# Fitting an antibody to the glycine cleavage system H protein

The surface this antibody covers is mostly strand and loop, with valines and a phenylalanine set among acidic side chains and a lysine. It belongs to the lipoyl-binding domain of the glycine cleavage system H protein from Listeria monocytogenes serovar 1/2a.

Target: SYVIGITDFAQDQLGDIVFVELPEVGDTVTKGDSIGSIESVKTVSDFYAPVTGKVVAVNETLEDEPELINSNPYDTGWILKLE

Starting antibody Fv: VH: EVQLEQSGAELMKPGASVKISCKATGYTDTDYLIEWIKQRPGHSLEWIGEIFIGDGETYYNEKVKGKVTFTADASSNTAYMQLSSLTSEDSAVYYCARSYGPIDYWGQGTTLTVSS VL: DIELTQSPATLSVTPGDSVSLSCRASQSISSRLHWYQQKSHESPRLLIKYAKRLASGIPSRFSGSGSGTDFTLSINSVETEDFGVYFCQQKRDHTSTFGGGTKLDIK

Structure prediction before any mutation:
Amino acid sequence: SYVIGITDFAQDQLGDIVFVELPEVGDTVTKGDSIGSIESVKTVSDFYAPVTGKVVAVNETLEDEPELINSNPYDTGWILKLE
Amino acid sequence: EVQLEQSGAELMKPGASVKISCKATGYTDTDYLIEWIKQRPGHSLEWIGEIFIGDGETYYNEKVKGKVTFTADASSNTAYMQLSSLTSEDSAVYYCARSYGPIDYWGQGTTLTVSS
Amino acid sequence: DIELTQSPATLSVTPGDSVSLSCRASQSISSRLHWYQQKSHESPRLLIKYAKRLASGIPSRFSGSGSGTDFTLSINSVETEDFGVYFCQQKRDHTSTFGGGTKLDIK
Repeated sequence: SYVIGITDFAQDQLGDIVFVELPEVGDTVTKGDSIGSIESVKTVSDFYAPVTGKVVAVNETLEDEPELINSNPYDTGWILKLE
Repeated sequence: EVQLEQSGAELMKPGASVKISCKATGYTDTDYLIEWIKQRPGHSLEWIGEIFIGDGETYYNEKVKGKVTFTADASSNTAYMQLSSLTSEDSAVYYCARSYGPIDYWGQGTTLTVSS
Repeated sequence: DIELTQSPATLSVTPGDSVSLSCRASQSISSRLHWYQQKSHESPRLLIKYAKRLASGIPSRFSGSGSGTDFTLSINSVETEDFGVYFCQQKRDHTSTFGGGTKLDIK
């Protein structure tokens, strides 16, 4: 299984994160597909499946606290899990 | 308390230009967008465009390019909208509004009347 | 351009009624749909952000639902201060559109 988060490079280019679009648990995704997006005040950036798999978890905390993607990307700011 | 204070009502003649200001108070952060919205009497809200206060980058509704110019003074936390070559179709209330994602604060509106 | 169609155009109700207002997008906008209330002679105010998140200070009788193209604003037990016009807005990547509005009138 894989835990998906934002890279340090991408987060440095984004301002404050105000919304994240997550896939649904149970969705099947193909490597390279756009599987969601991250919206800052200034820009919207898609993020892509690194492997083909099934979404088994999404970080529901990001609905209320999307800023965790920036502020704690390697811990509480995880986005989703694939298997 | 965040507030957006717009400049007062304007009565203008066709062909003139007008500049409407929008001063933000109650915070000093410049990492936000100021939206400009037009509302003619009895009509819906029409998005004109937006400006990012931090760097002055502007984005316009395609329908108004050439008519509208946005500027900003980050040091005074003030945004401006200039309308040129006024016609009666420009008569409306104009709102500035702060967006941080959705629009969370609206100015009080500036009424523009264009008549001969 | 993404078009937002609100229905009905006018809705007449008695205080205490529960109502639903519709906003339909011409193409999928995910959950990037916001709702605003505008009372007579006032500026709009934010009610619901991202389809279903209640804005700060907004009474819990307001709620939002939907994703993709079909969105609903619900008011449970309308109060007299709720009469006015309700607008939906889509906003993404430096472009935005408003719906035509639904006027909520006293019956």

Every structure and binding outcome here is computed, and none is measured. Binder residues carry HC or LC for heavy or light chain, and unprefixed residues are the target's. Numbering is sequential along each chain. Each variant is built on, and compared with, the best so far, called the working design.

## Variant 1

Q: May I ask whether HC D31F, HC F52Y and LC R53G are bad news for predicted binding?

A: No, neither good nor bad. HC F31 replaces a negative charge near D16 with packing against V41 and K42, and HC Y52 keeps the K42 contact. However, LC G53 loses a hydrogen bond to the E63 backbone, and LC H94 loses one to the K42 backbone. Gains and losses may cancel, and the edits are not kept.

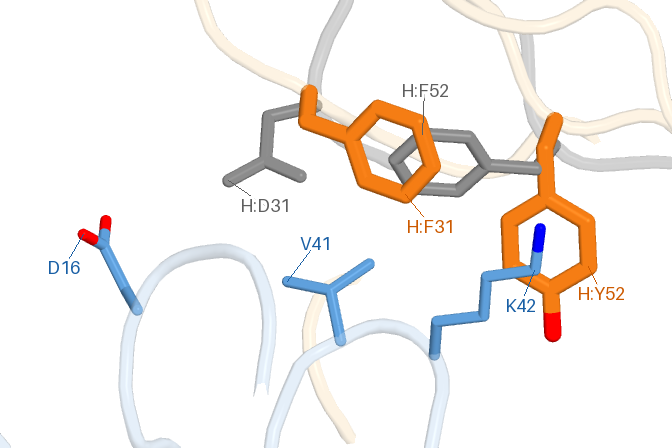
HC F52Y and HC D31F near D16, V41 and K42, with old side chains gray, new ones orange and target residues blue. Only one of the repeated predictions is pictured each time, with dashes for its possible hydrogen bonds; the text follows the consensus of the predictions, so the two can differ.

## Variant 2

Q: Is the variant with HC L33A, LC R32A and LC A51T predicted to bind more strongly?

A: No, it appears to bind more weakly. LC A32 gives up arginine's salt bridges to E21 and E39, its hydrogen bond to S37 and its packing against F19. HC A33 no longer reaches V41, while LC 51 has no steady contact either way. The shortened side chains probably explain the loss, and the working design stands.

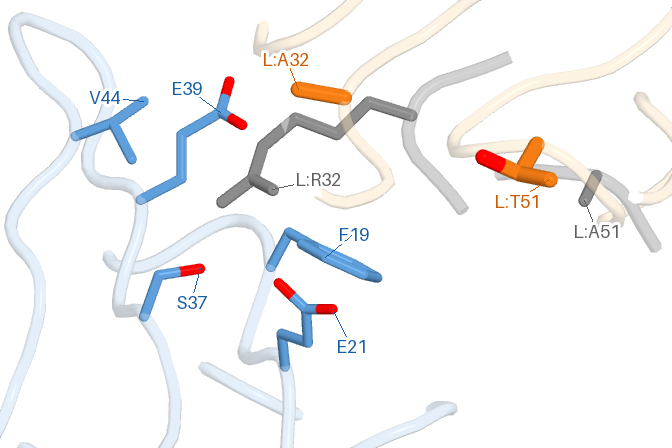
LC R32A and LC A51T, shown with F19, E21, S37 and E39.

## Variant 3

Q: How would predicted binding shift with LC S31L and LC R32Y?

A: It would probably strengthen. LC Y32 gives up the salt bridges but lies across F19, S37, E39 and V44, still hydrogen-bonding to S37. LC L31 stays against F19. New hydrogen bonds join LC Y50 to E39, and LC D93 to T43 and the V44 backbone. Broad packing may suit this patch better than charge pairing. Both edits carry forward.

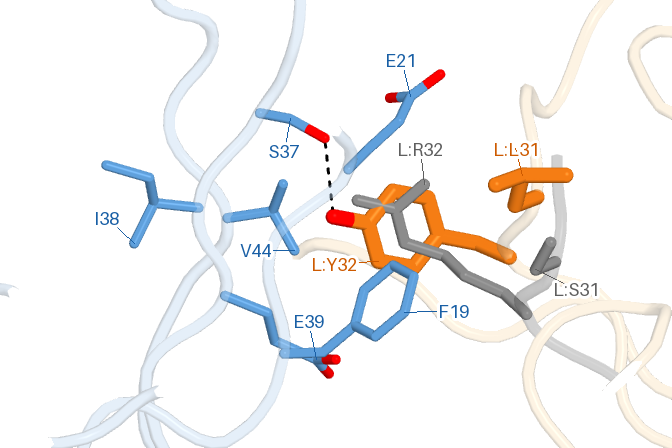
LC R32Y and LC S31L, shown with F19, S37, E39 and V44.

## Variant 4

Q: Gain, loss or no change from HC L33W, LC Y32H, LC Y50F and LC R53L?

A: A predicted loss. LC H32 hydrogen-bonds to E39 but leaves S37 and V44, and LC F50 lacks the hydroxyl that bonds to E39. LC L53 trades its E63 hydrogen bond for packing, while LC R92 lets go of V44 and D46. A new bond from HC W33 to the V41 backbone apparently cannot compensate. Nothing is kept.

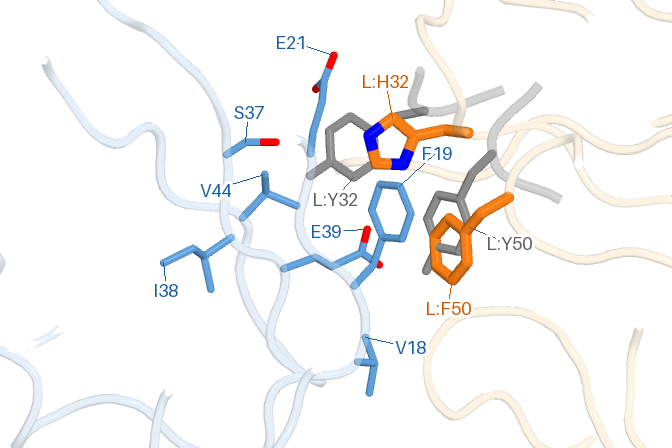
LC Y32H and LC Y50F, shown with F19, S37, E39 and V44.

## Variant 5

Q: Are HC F52V, LC S30K, LC Y50K and LC D93K bad news for predicted binding?

A: Yes, very bad news. The complex cannot be modelled reliably, so the new contacts are unknown. The edits remove the rings resting on V41, K42 and F19, along with the aspartate bonding to T43. Adding lysines seems insufficient, even against an acidic surface, and the variant is dropped.

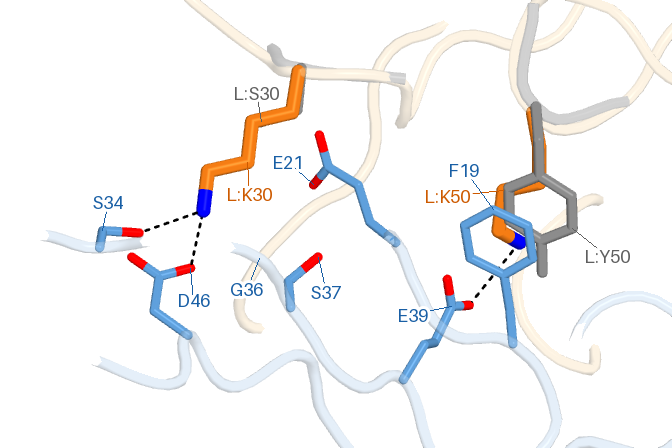
LC Y50K and LC S30K, shown with F19, E21 and E39.

## Variant 6

Q: Do HC F52M, HC Y100M, LC S30N and LC Y50I give stronger predicted binding?

A: No, it appears far weaker. In the working design, HC Y100 hydrogen-bonds to D16, LC Y50 does so to E39, and HC F52 covers V41 and K42. Their replacements offer neither rings nor hydroxyls, a plausible cost, though no trustworthy structure confirms it. The edits are discarded.

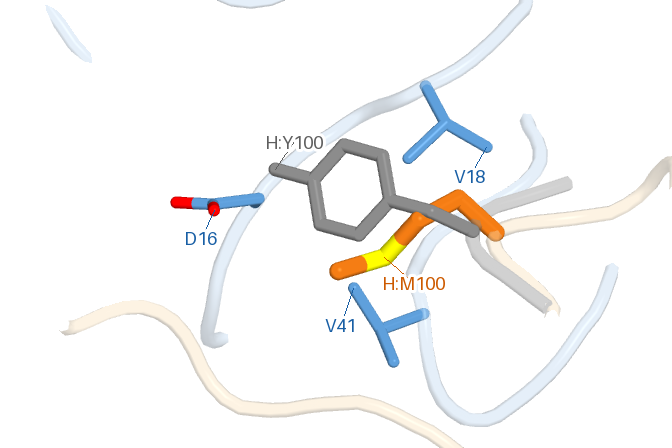
HC Y100M laid onto the working design's pose, with D16, V18 and V41.

## Variant 7

Q: How would binding shift if the binder took on HC Y100V, LC Y32R and LC Y50R?

A: It is predicted to weaken greatly. Each edit removes a tyrosine that both packs and hydrogen-bonds. Arginines could in principle pair with the target's acids, but the binder's placement is too uncertain to tell. The working design stays.

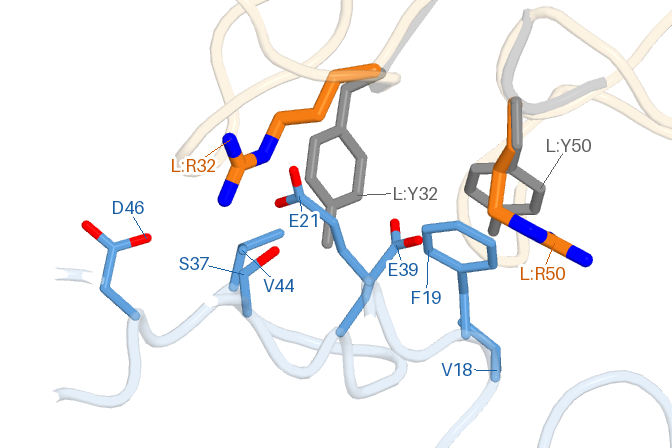
LC Y32R and LC Y50R laid onto the working design's pose, with F19, E21 and E39.

## Variant 8

Q: Gain, loss or no change from LC Y32E and LC Y50A?

A: A large predicted loss. Both rings leave F19, and the glutamate may be repelled by E21 and E39. That reading rests on the old contacts, since no dependable arrangement emerges. Neither edit is kept.

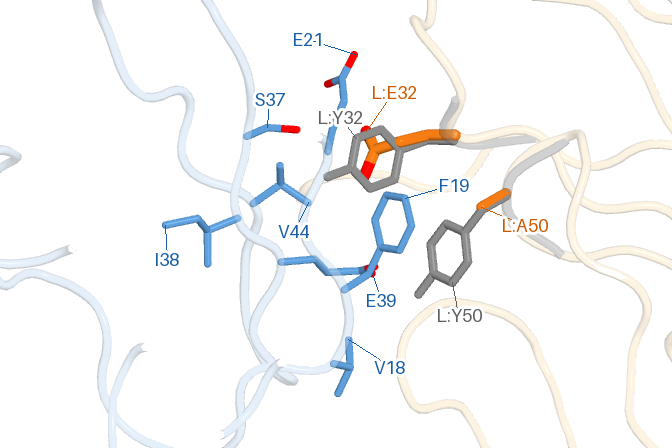
LC Y32E and LC Y50A laid onto the working design's pose, with F19, E21 and E39.

## Variant 9

Q: Might HC F52H, HC S99A, LC S30G and LC R53K be bad news for predicted binding?

A: No, they are good news. HC H52 keeps the K42 contact but leaves V41, and LC K53 preserves the bond to the E63 backbone. LC 30 still only grazes E21, and HC 99 still has no steady contact. Elsewhere, the LC L31 backbone gains a hydrogen bond to E21, and HC D31 settles against V41. The benefit may be indirect, and no single edit can be credited. All carry forward.

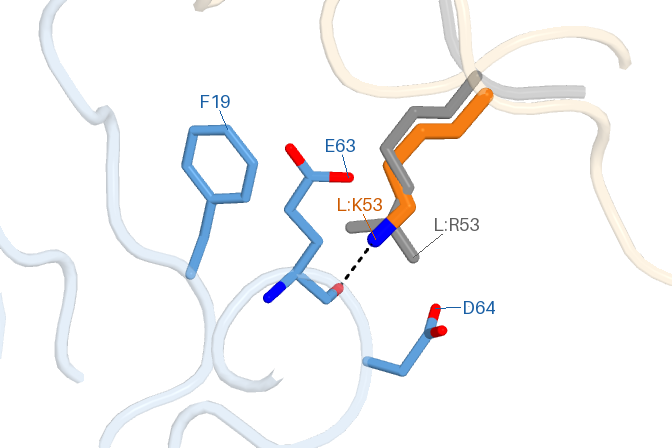
LC R53K, shown with F19, E63 and D64.

## Variant 10

Q: Is the variant with HC D55F, HC Y100P and LC Y32F predicted to bind more strongly?

A: No, it appears to bind far more weakly. Each edit removes a polar link: the HC D55 salt bridge to K42, the HC Y100 hydrogen bond to D16 and the LC Y32 hydrogen bond to S37. LC F32 retains most of its packing, but HC P100 only brushes V18 and V41. The variant is set aside.

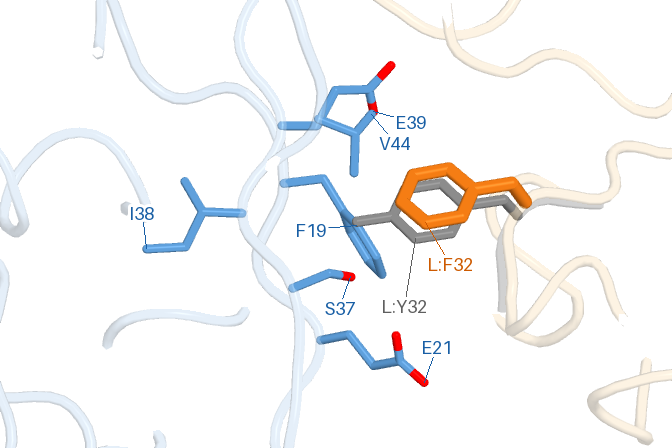
LC Y32F, shown with F19, S37, E39 and V44.

## Variant 11

Q: How would predicted binding respond to HC D29S, HC D31N and LC H94E?

A: It would probably strengthen. The HC edits clear negative charges from beside D16, and HC N31 now hydrogen-bonds to it. LC E94 loses histidine's contacts with K42, so relief of repulsion plausibly outweighs that cost. All three edits join the working design.

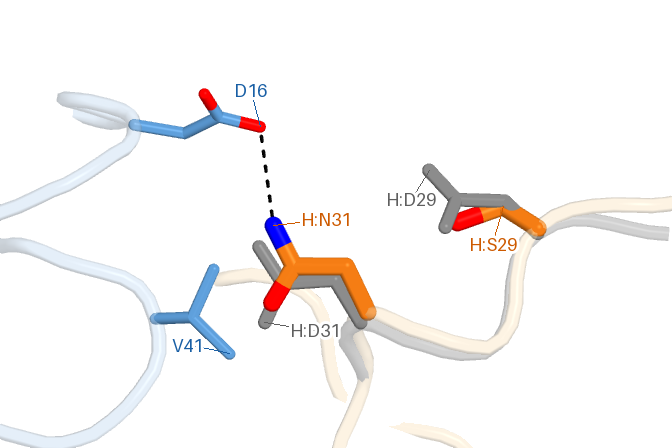
HC D31N and HC D29S, shown with D16 and V41.

## Variant 12

Q: Gain, loss or no change from HC L33I, HC G101H and LC R92L?

A: A large predicted loss. HC H101 adds packing and a hydrogen bond to E39, but LC L92 forfeits the D46 salt bridge and hardly reaches V44. HC I33 retreats from V41 and K42, and HC N31 loses its D16 bond. The new contacts seem a poor exchange, and nothing carries forward.

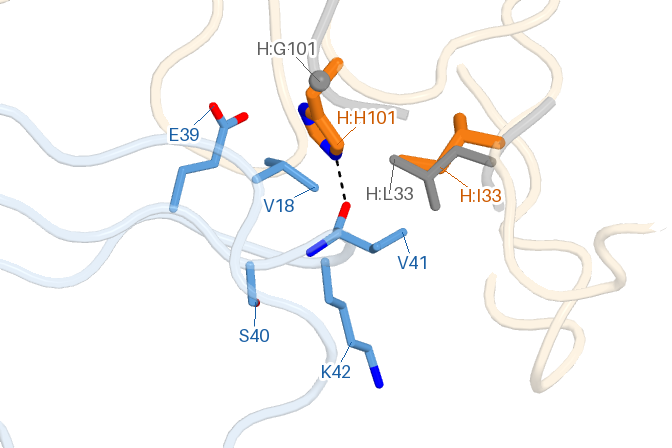
HC G101H and HC L33I, shown with V18, E39, V41 and K42.

## Variant 13

Q: Are HC Y32P, HC E57D, HC Y100F and LC L31I bad news for predicted binding?

A: Yes, very bad news. HC F100 loses D16 and V41, HC D57 keeps the K42 salt bridge without the packing, and LC I31 loses the backbone bond to E21. Proline may distort its loop, since neighbouring HC N31 and HC L33 also lose contacts. The working design is unchanged.

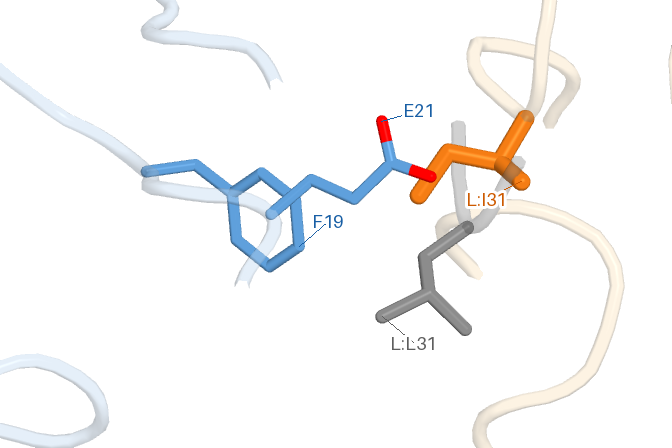
LC L31I, shown with F19 and E21.

## Variant 14

Q: Is binding predicted to be stronger with HC L33V and LC L31F?

A: No, it appears weaker. The shorter HC V33 skims V41 and misses K42, where leucine reaches both. LC F31 still lies against F19 and E21 but lacks the backbone hydrogen bond. Either edit could be responsible, and both are dropped.

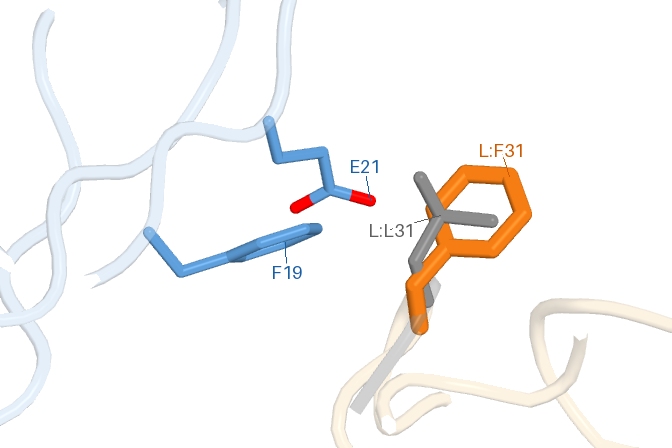
LC L31F, shown with F19 and E21.

## Variant 15

Q: How would predicted binding shift with HC Y32P and HC G101F?

A: It would likely weaken sharply. HC F101 adds packing against V18 and V41, yet HC N31 loses D16, HC L33 loses V41 and HC H52 loses K42. The replaced residues scarcely touch the target, so altered loop shape or crowding may be the cause. Neither edit stays.

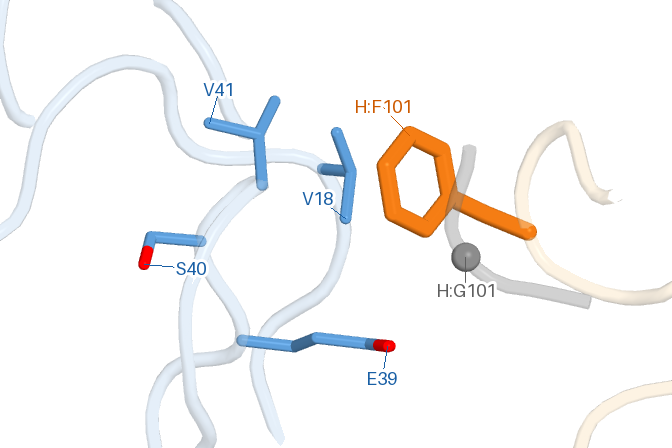
HC G101F, shown with V18, E39 and V41.

## Variant 16

Q: Gain, loss or no change from LC L31N and LC Y32A?

A: A large predicted loss. LC A32 keeps none of tyrosine's contacts with F19, E21, S37, E39 and V44, while LC N31 holds F19 but loses E21. Uncovering this patch is the likely cost, and the variant is discarded.

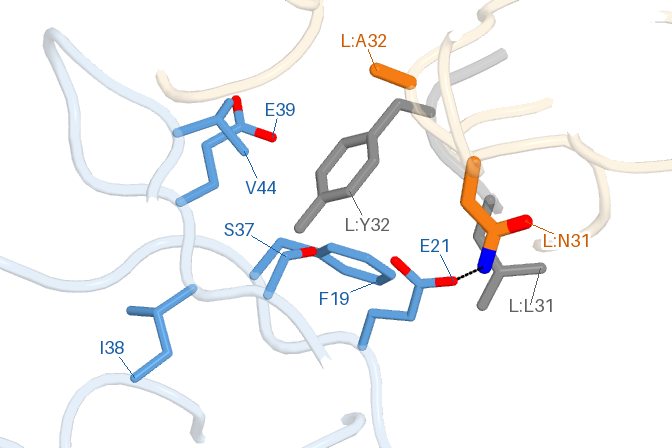
LC Y32A and LC L31N, shown with F19, E21, S37, E39 and V44.

## What this target wants

The best design is variant 11, which includes the edits of variants 3 and 9. It is predicted to bind far better than the start, with moderate confidence in the modelled interface.

Final design: VH: EVQLEQSGAELMKPGASVKISCKATGYTSTNYLIEWIKQRPGHSLEWIGEIHIGDGETYYNEKVKGKVTFTADASSNTAYMQLSSLTSEDSAVYYCARAYGPIDYWGQGTTLTVSS VL: DIELTQSPATLSVTPGDSVSLSCRASQSIGLYLHWYQQKSHESPRLLIKYAKKLASGIPSRFSGSGSGTDFTLSINSVETEDFGVYFCQQKRDETSTFGGGTKLDIK

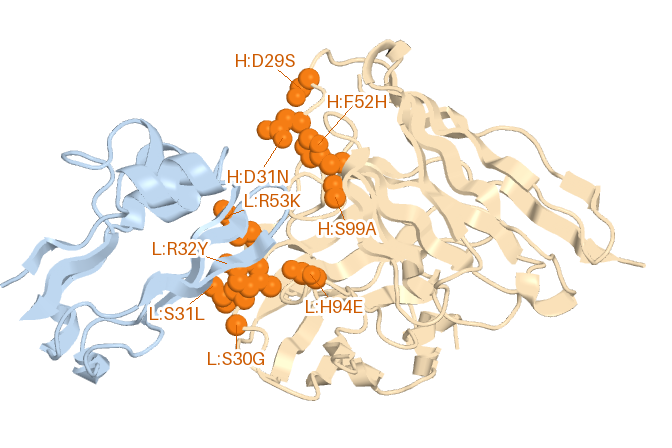
The final complex, with the target pale blue, the binder pale orange and side chains that differ from the start as orange spheres.

The predictions favor tyrosines that combine packing with a hydrogen bond: LC Y32 on F19 and S37, LC Y50 on F19 and E39, and HC Y100 on V18, V41 and D16. They also favor leucine at LC 31, against F19 and E21, and at HC 33, against V41 and K42.

Charge appears most useful where it has a specific partner, as HC D55 and HC E57 have in K42, and LC R92 has in D46. Near D16, neutral polar residues are favored at HC 29 and HC 31.

The predictions argue against trading the interface tyrosines for charged or smaller residues, placing proline at HC 32, or enlarging HC G101. Because every variant combines edits, each of these preferences remains an inference.